# Edits to a minibinder against archaeal ribosomal protein uL23

The target was the archaeal large ribosomal subunit protein uL23.

Target sequence: MSSESQVLLYPIHTEKAINYIEKYNTLIFAVSRTATKQQIREEFERKFGAKVEKVRTLITMRGEKRALIKLSPESSAEEIATRLGLL

Starting binder sequence: GAAQRAAVQRLLEALADLRVNGPDDDGDEPGALSDEERREARAIVAQFSEEYVREAYERMDDVERMFLLRAMQ

The predicted pose of the binder on its target:
């Protein structure tokens, strides 16, 4: 286990998040509050071997940071989600 | 009825599409919206009655609600 500098924390496993996988080729992760979009892209690409098209970050009303990670068409969010046990 | 549910669903889907495919924001501040993104969100909301927007809001999760609240500020 890494130190407290972890960027990607865990995948979001809700039915809405699964719809993003299927409809938008997009995964949703909880991420470190201090993580930048570039750090999220680099960590995701390194960990999953996928090409990221776009990262958007949002804060929940409870203050948790989440990232919407849209993959390039040559990468499959559904395949990654299957490996993660989300599907 | 069915017309109301369909309209609320269309609103929810339009906002979801904007969150994923809309213009990039300008920085790393979480939840920040560009002026263009804010304007687009407001244009989408303006197509629906206040009652339908309120019903859609009640169906939203925390991320969706924060996006909308930031857009309407």

All structures and binding outcomes were computed predictions, not experimental measurements.

## Glutamine in place of Arg19, tryptophan in place of Tyr57

With these two binder edits, predicted binding improved over the starting design, which had no reliable pose. Gln19, in helix 1, hydrogen-bonded to target Tyr20, made a backbone hydrogen bond with target Arg56 and rested on target Leu68. Trp57, in helix 3, lay against target Met61. Either edit could have been responsible, and both entered the baseline, the best design so far.

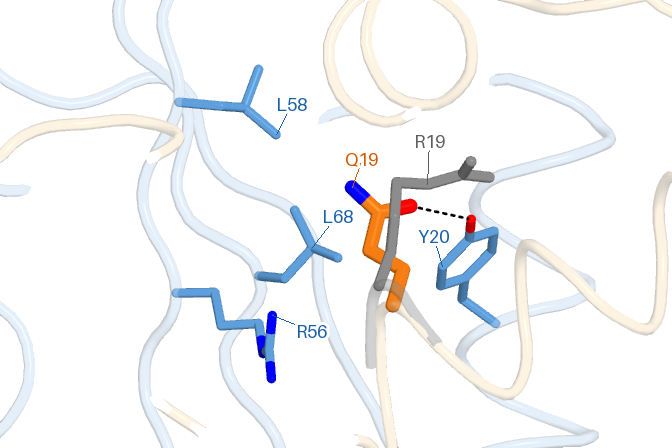
Glutamine (orange) in place of Arg19 (gray), with target Tyr20, Arg56, Leu58 and Leu68 (blue). Each close-up shows one of several predicted models, with close polar atoms joined by dashes; the discussion ignores those that don't recur across predictions.

## Phenylalanine in place of Leu12

Predicted affinity declined sharply from the baseline with this edit. Binder Leu12 had only grazed target Lys16, yet the variant had no reliable pose. The larger ring may have disturbed packing around helix 1.

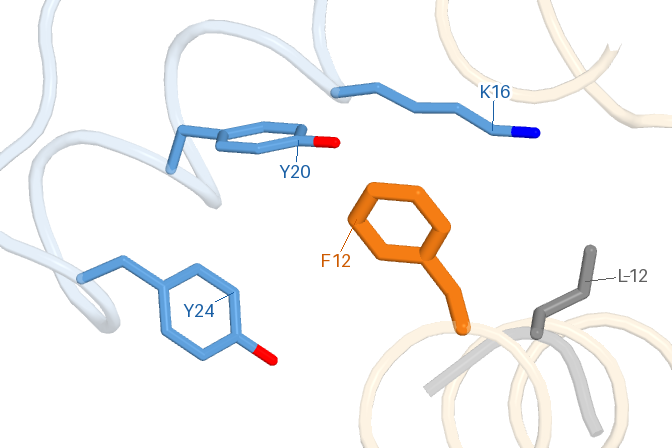
Phenylalanine in place of Leu12, with target Lys16, Tyr20 and Tyr24.

## Glutamate in place of Met66

This helix 4 edit was predicted to roughly preserve affinity. Binder Met66 had contacted target Thr60 and Met61, whereas glutamate met target Leu58, suggesting that the methionine contacts were replaceable. The baseline kept Met66.

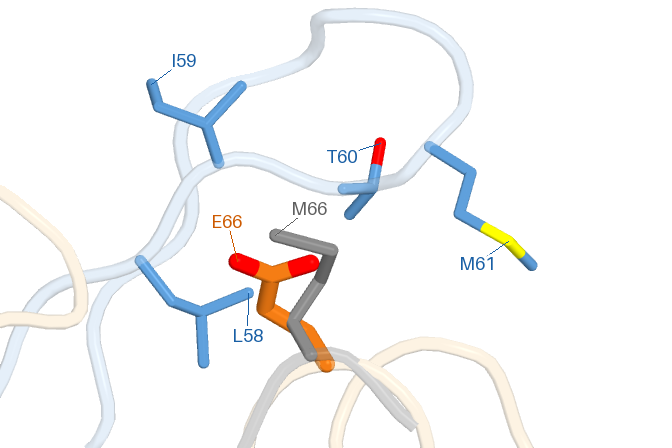
Glutamate in place of Met66, with target Leu58, Thr60 and Met61.

## Lysines in place of Pro23 and Gly31

This variant was a far worse predicted binder, with no dependable pose. Binder Pro23 and Gly31 had made backbone hydrogen bonds with target Arg56 and Thr57, respectively. The lysines may have reshaped their loop or been repelled by this positively charged surface.

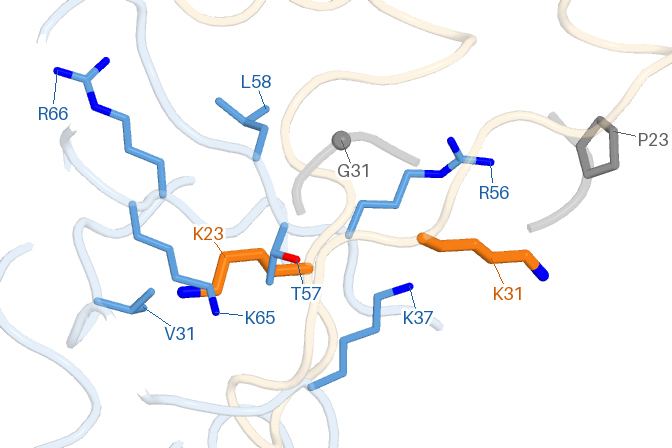
Lysines in place of Pro23 and Gly31, overlaid on the earlier pose, with target Lys37, Arg56 and Thr57.

## Leucine in place of Gln19

For the leucine variant, predicted binding improved greatly, making it the baseline. Binder Leu19 gave up the hydrogen bond to target Tyr20 but nestled against target Tyr20, Arg56 and Leu68, keeping the backbone bond. Binder Glu64 now hydrogen-bonded to that tyrosine. The site apparently suited a nonpolar side chain better than an amide.

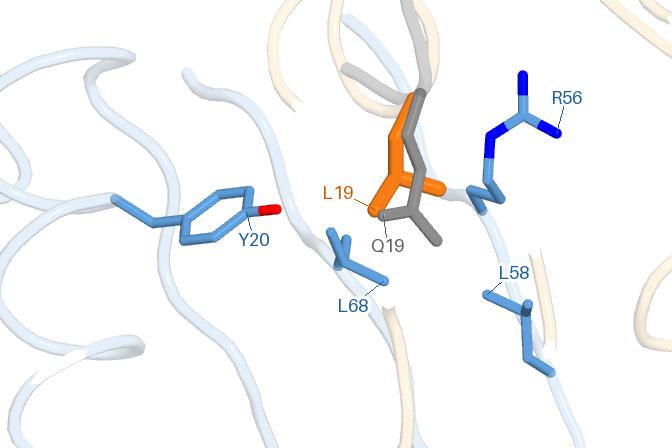
Leucine in place of Gln19, with target Tyr20, Arg56 and Leu68.

## Methionine in place of Val20

Computed affinity fell below the baseline in this trial. Binder Val20 had sat against target Tyr20, Tyr24 and Lys70; methionine kept both tyrosines but exchanged the lysine for target Thr26 and Leu68. Binder Ala16 and Leu19 lost contact with target Tyr20, suggesting that the longer chain displaced helix 1.

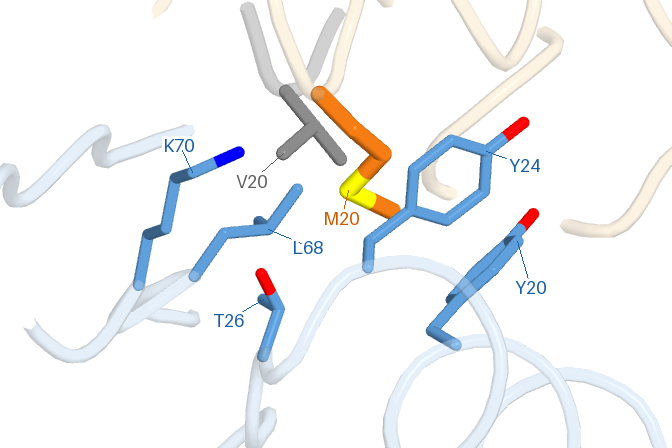
Methionine in place of Val20, with target Tyr20, Tyr24, Thr26, Leu68 and Lys70.

## Isoleucine in place of Leu18, glutamate in place of Asp24

This pair was predicted to reduce affinity severely and left no credible pose. Binder Leu18 and Asp24 had merely brushed target Arg56 and Lys54, respectively, so their contacts did not explain the loss.

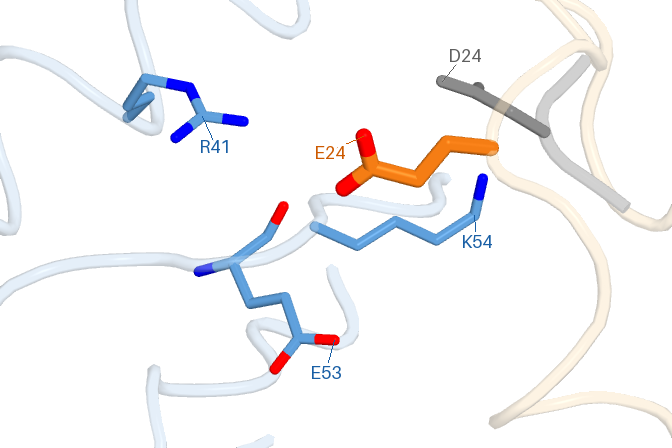
Glutamate in place of Asp24, with target Arg41, Glu53 and Lys54.

## Glutamate in place of Ala16

The glutamate variant was modelled as a worse binder. Like alanine, it touched target Tyr20 and Tyr24, and it added a salt bridge to target Lys16 and a hydrogen bond to target Tyr24. However, binder Glu13 lost its backbone bond to the latter. Partly burying a charge may have cost more than the new bonds repaid.

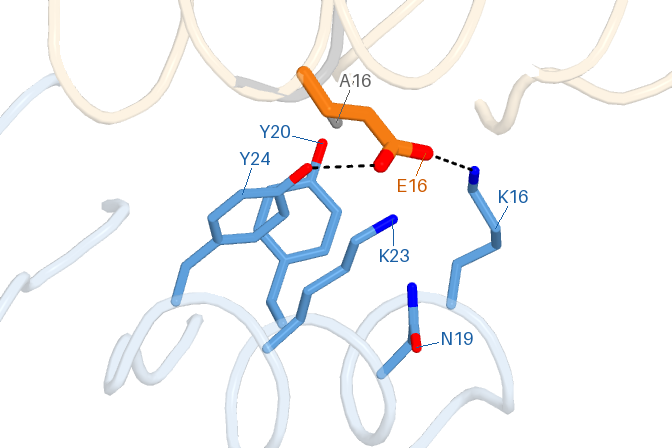
Glutamate in place of Ala16, with target Lys16, Tyr20 and Tyr24.

## Glutamine in place of Arg59, alanine in place of Met66

With these edits, predicted binding improved, and both were kept. Binder position 59 remained marginal to target Lys16. Ala66 met target Leu58 instead of Thr60 and Met61, while binder Pro30 and Leu69 gained contacts with target Thr57 and Met61, respectively. Closer seating or reduced charge repulsion could have helped; neither edit was tested alone.

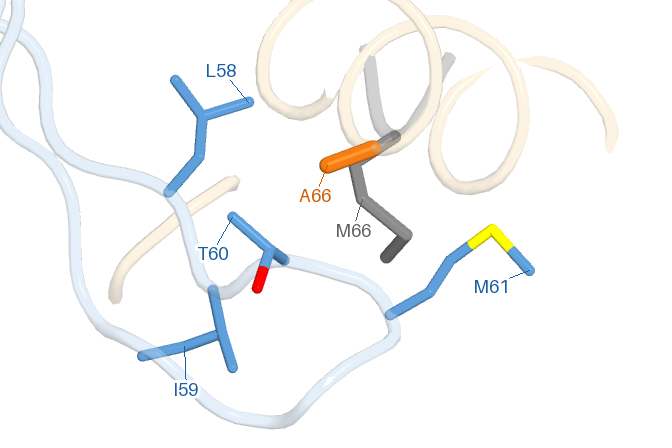
Alanine in place of Met66, with target Leu58, Thr60 and Met61.

## Glutamate in place of Asp24, valine in place of Met60

Modelled affinity dropped far below the baseline. Binder position 24 still lay against target Lys54, and position 60 still skimmed target Lys16. Elsewhere, binder Trp57 and Ala66 separated from target Met61 and Leu58, respectively, suggesting an indirect effect through loop shape.

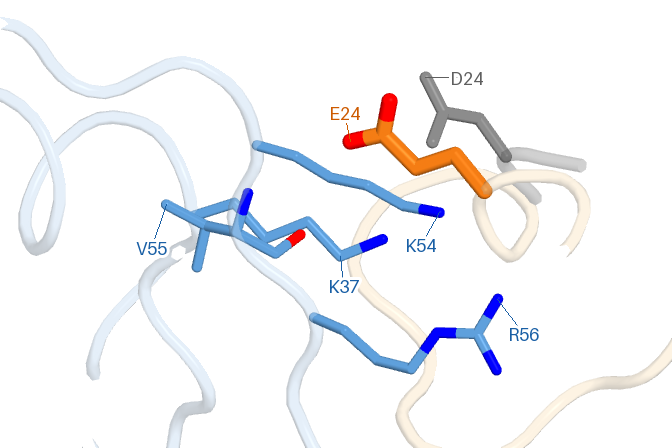
Glutamate in place of Asp24, with target Lys37, Lys54 and Arg56.

## Leucine in place of Asp61

This loop edit was predicted to enhance affinity and joined the baseline. Aspartate had contacted only target Lys16, whereas leucine also covered target Ala17 and Tyr20. The broader nonpolar contact seemingly outweighed a lost salt bridge between binder Glu64 and target Lys16.

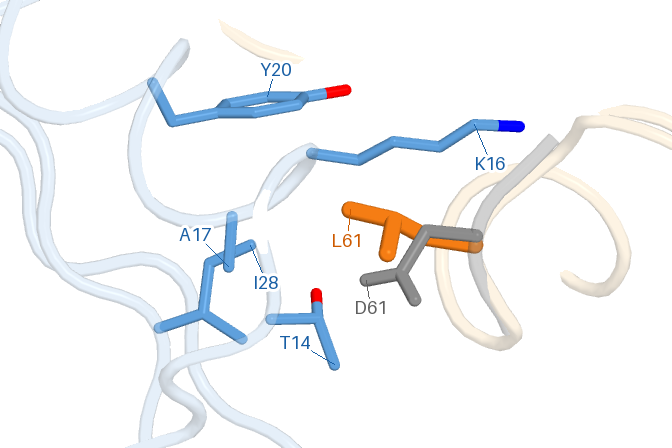
Leucine in place of Asp61, with target Lys16, Ala17 and Tyr20.

## Alanines in place of Gly22 and Gly31

The double alanine variant was a worse predicted binder. Ala22 kept the backbone bond to target Lys54 and added contact with target Arg56, but Ala31 lost the backbone pairing with target Thr57. Bonds from binder Asp24 to target Lys54 and binder Gly27 to target Lys37 also disappeared. The loop may have needed glycine's flexibility at one or both positions.

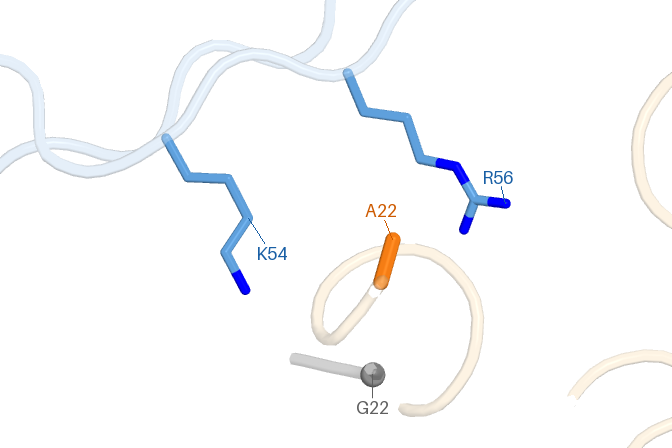
Alanine in place of Gly22, with target Lys54 and Arg56.

## Methionine in place of Glu40

For this variant, predicted binding persisted essentially unchanged. Neither side chain at this position in binder helix 2 engaged the target consistently, and the baseline kept Glu40.

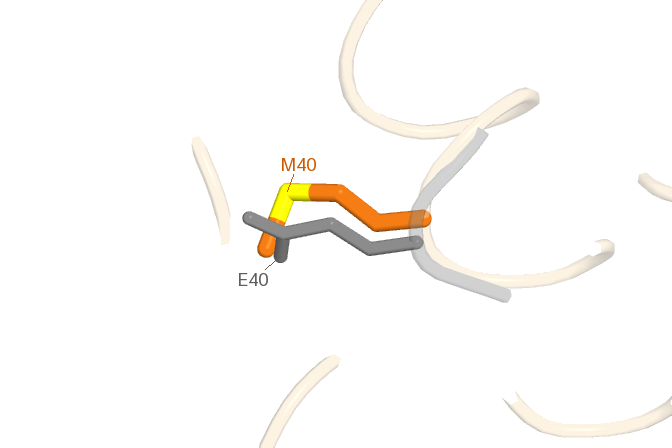
Methionine in place of Glu40, with no target residue near enough to draw.

## Tyrosine in place of Asn21, glutamate in place of Asp28

Expected affinity declined steeply, and the binder could not be placed reliably. Its Asn21 had hydrogen-bonded to target Lys70, while its Asp28 had touched target Thr36 and bonded to the backbone of target Lys37. Larger side chains may have disrupted either attachment.

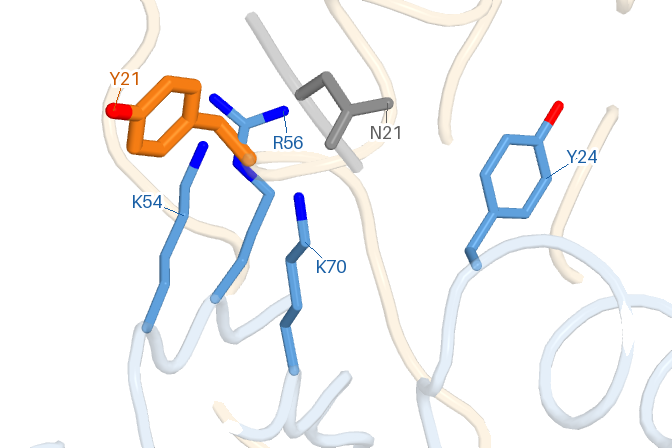
Tyrosine in place of Asn21, overlaid on the earlier pose, with target Tyr24, Lys54 and Lys70.

## Valine in place of Glu37

This helix 2 edit was predicted to enhance affinity and was carried forward. Valine gave up a salt bridge to target Arg56 and made no lasting target contact. That arginine instead gained a salt bridge with binder Asp25 and backbone hydrogen bonds with binder Gly22 and Pro23. The glutamate may have been competing with the loop for it.

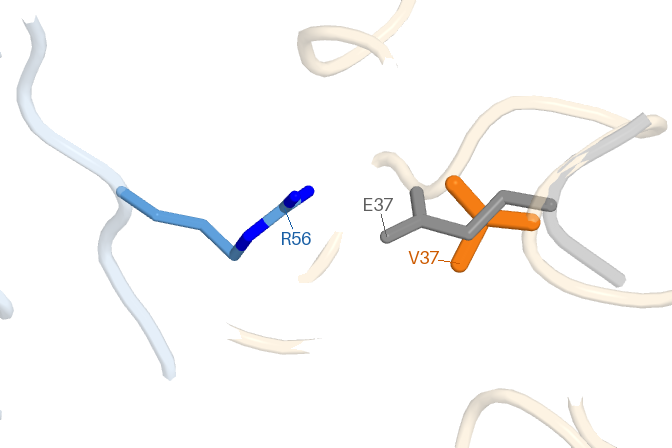
Valine in place of Glu37, with target Arg56.

## Isoleucine in place of Asn21

The isoleucine variant was computed to be a far worse binder and lacked a trustworthy pose. Its side chain could not replace the hydrogen bond to target Lys70. Consistent with the earlier tyrosine variant, this single edit suggested a need for a compact polar residue here.

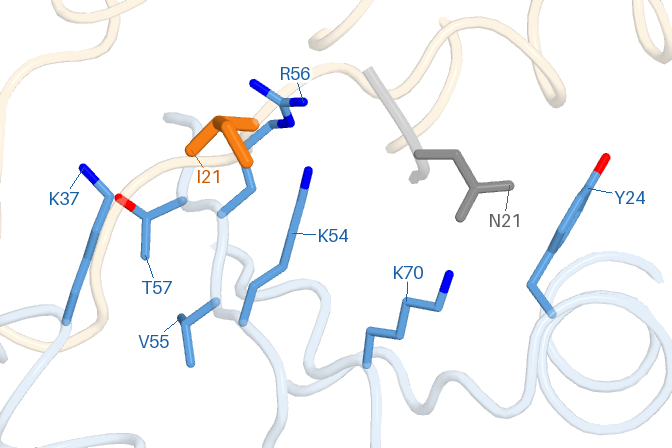
Isoleucine in place of Asn21, overlaid on the earlier pose, with target Tyr24, Lys54 and Lys70.

## Isoleucine in place of Leu18, methionine in place of Glu29

With this pair, predicted binding deteriorated. Binder position 18 stayed peripheral to target Arg56, while position 29 lost faint contacts with target Lys37 and Thr57. Binder Asp25 lost its salt bridge to target Arg56, and binder Pro30 left target Thr57. These losses may have outweighed new contacts from binder Asp24 and Asp28.

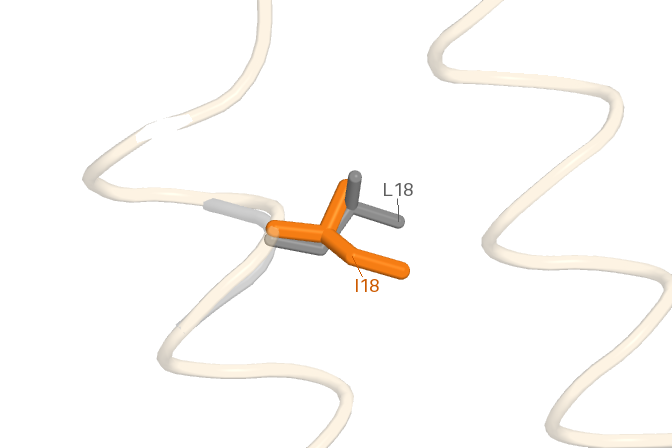
Isoleucine in place of Leu18, with no target residue near enough to draw.

## The final design and the target's preferences

The best design emerged from the trial of valine in place of Glu37. It carried Leu19, Val37, Trp57, Gln59, Leu61 and Ala66, and was predicted to bind far better than the start.

Final binder sequence: GAAQRAAVQRLLEALADLLVNGPDDDGDEPGALSDEVRREARAIVAQFSEEYVREAWEQMLDVERAFLLRAMQ

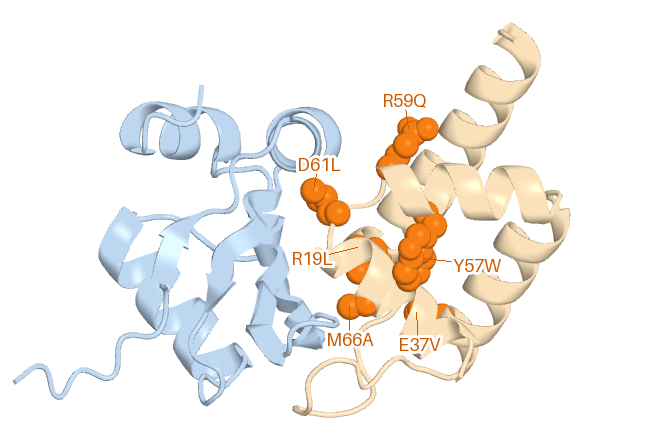
The final complex, with the target pale blue, the binder pale orange and side chains differing from the start as orange spheres.

Around target Tyr20, Tyr24 and Leu68, the predictions favored nonpolar binder residues of matched size: small Ala16, compact Val20, and leucines at 19 and 61. Binder Glu64 added a hydrogen bond to target Tyr20 and a salt bridge to target Lys16. In a second nonpolar patch, binder Val63, Ala66 and Phe67 covered target Leu58, while binder Trp57 and Leu69 met target Met61, although their individual contributions were not established.

Along target Lys54 to Thr57, the predictions favored backbone hydrogen bonds from binder Gly22, Pro23 and Gly31. Binder Asp24 and Asp25 supplied negative charge for target Lys54, Lys37 and Arg56, and binder Asn21 bonded to target Lys70.

The predictions disfavored extra bulk at binder positions 12 and 20, acidic residues at 16, 37 and 61, and replacement of Asn21. Every variant altering the binder loop from 22 to 31 also fared worse, though each carried two edits. Preserving that loop and the close nonpolar fit appeared to matter more than adding salt bridges.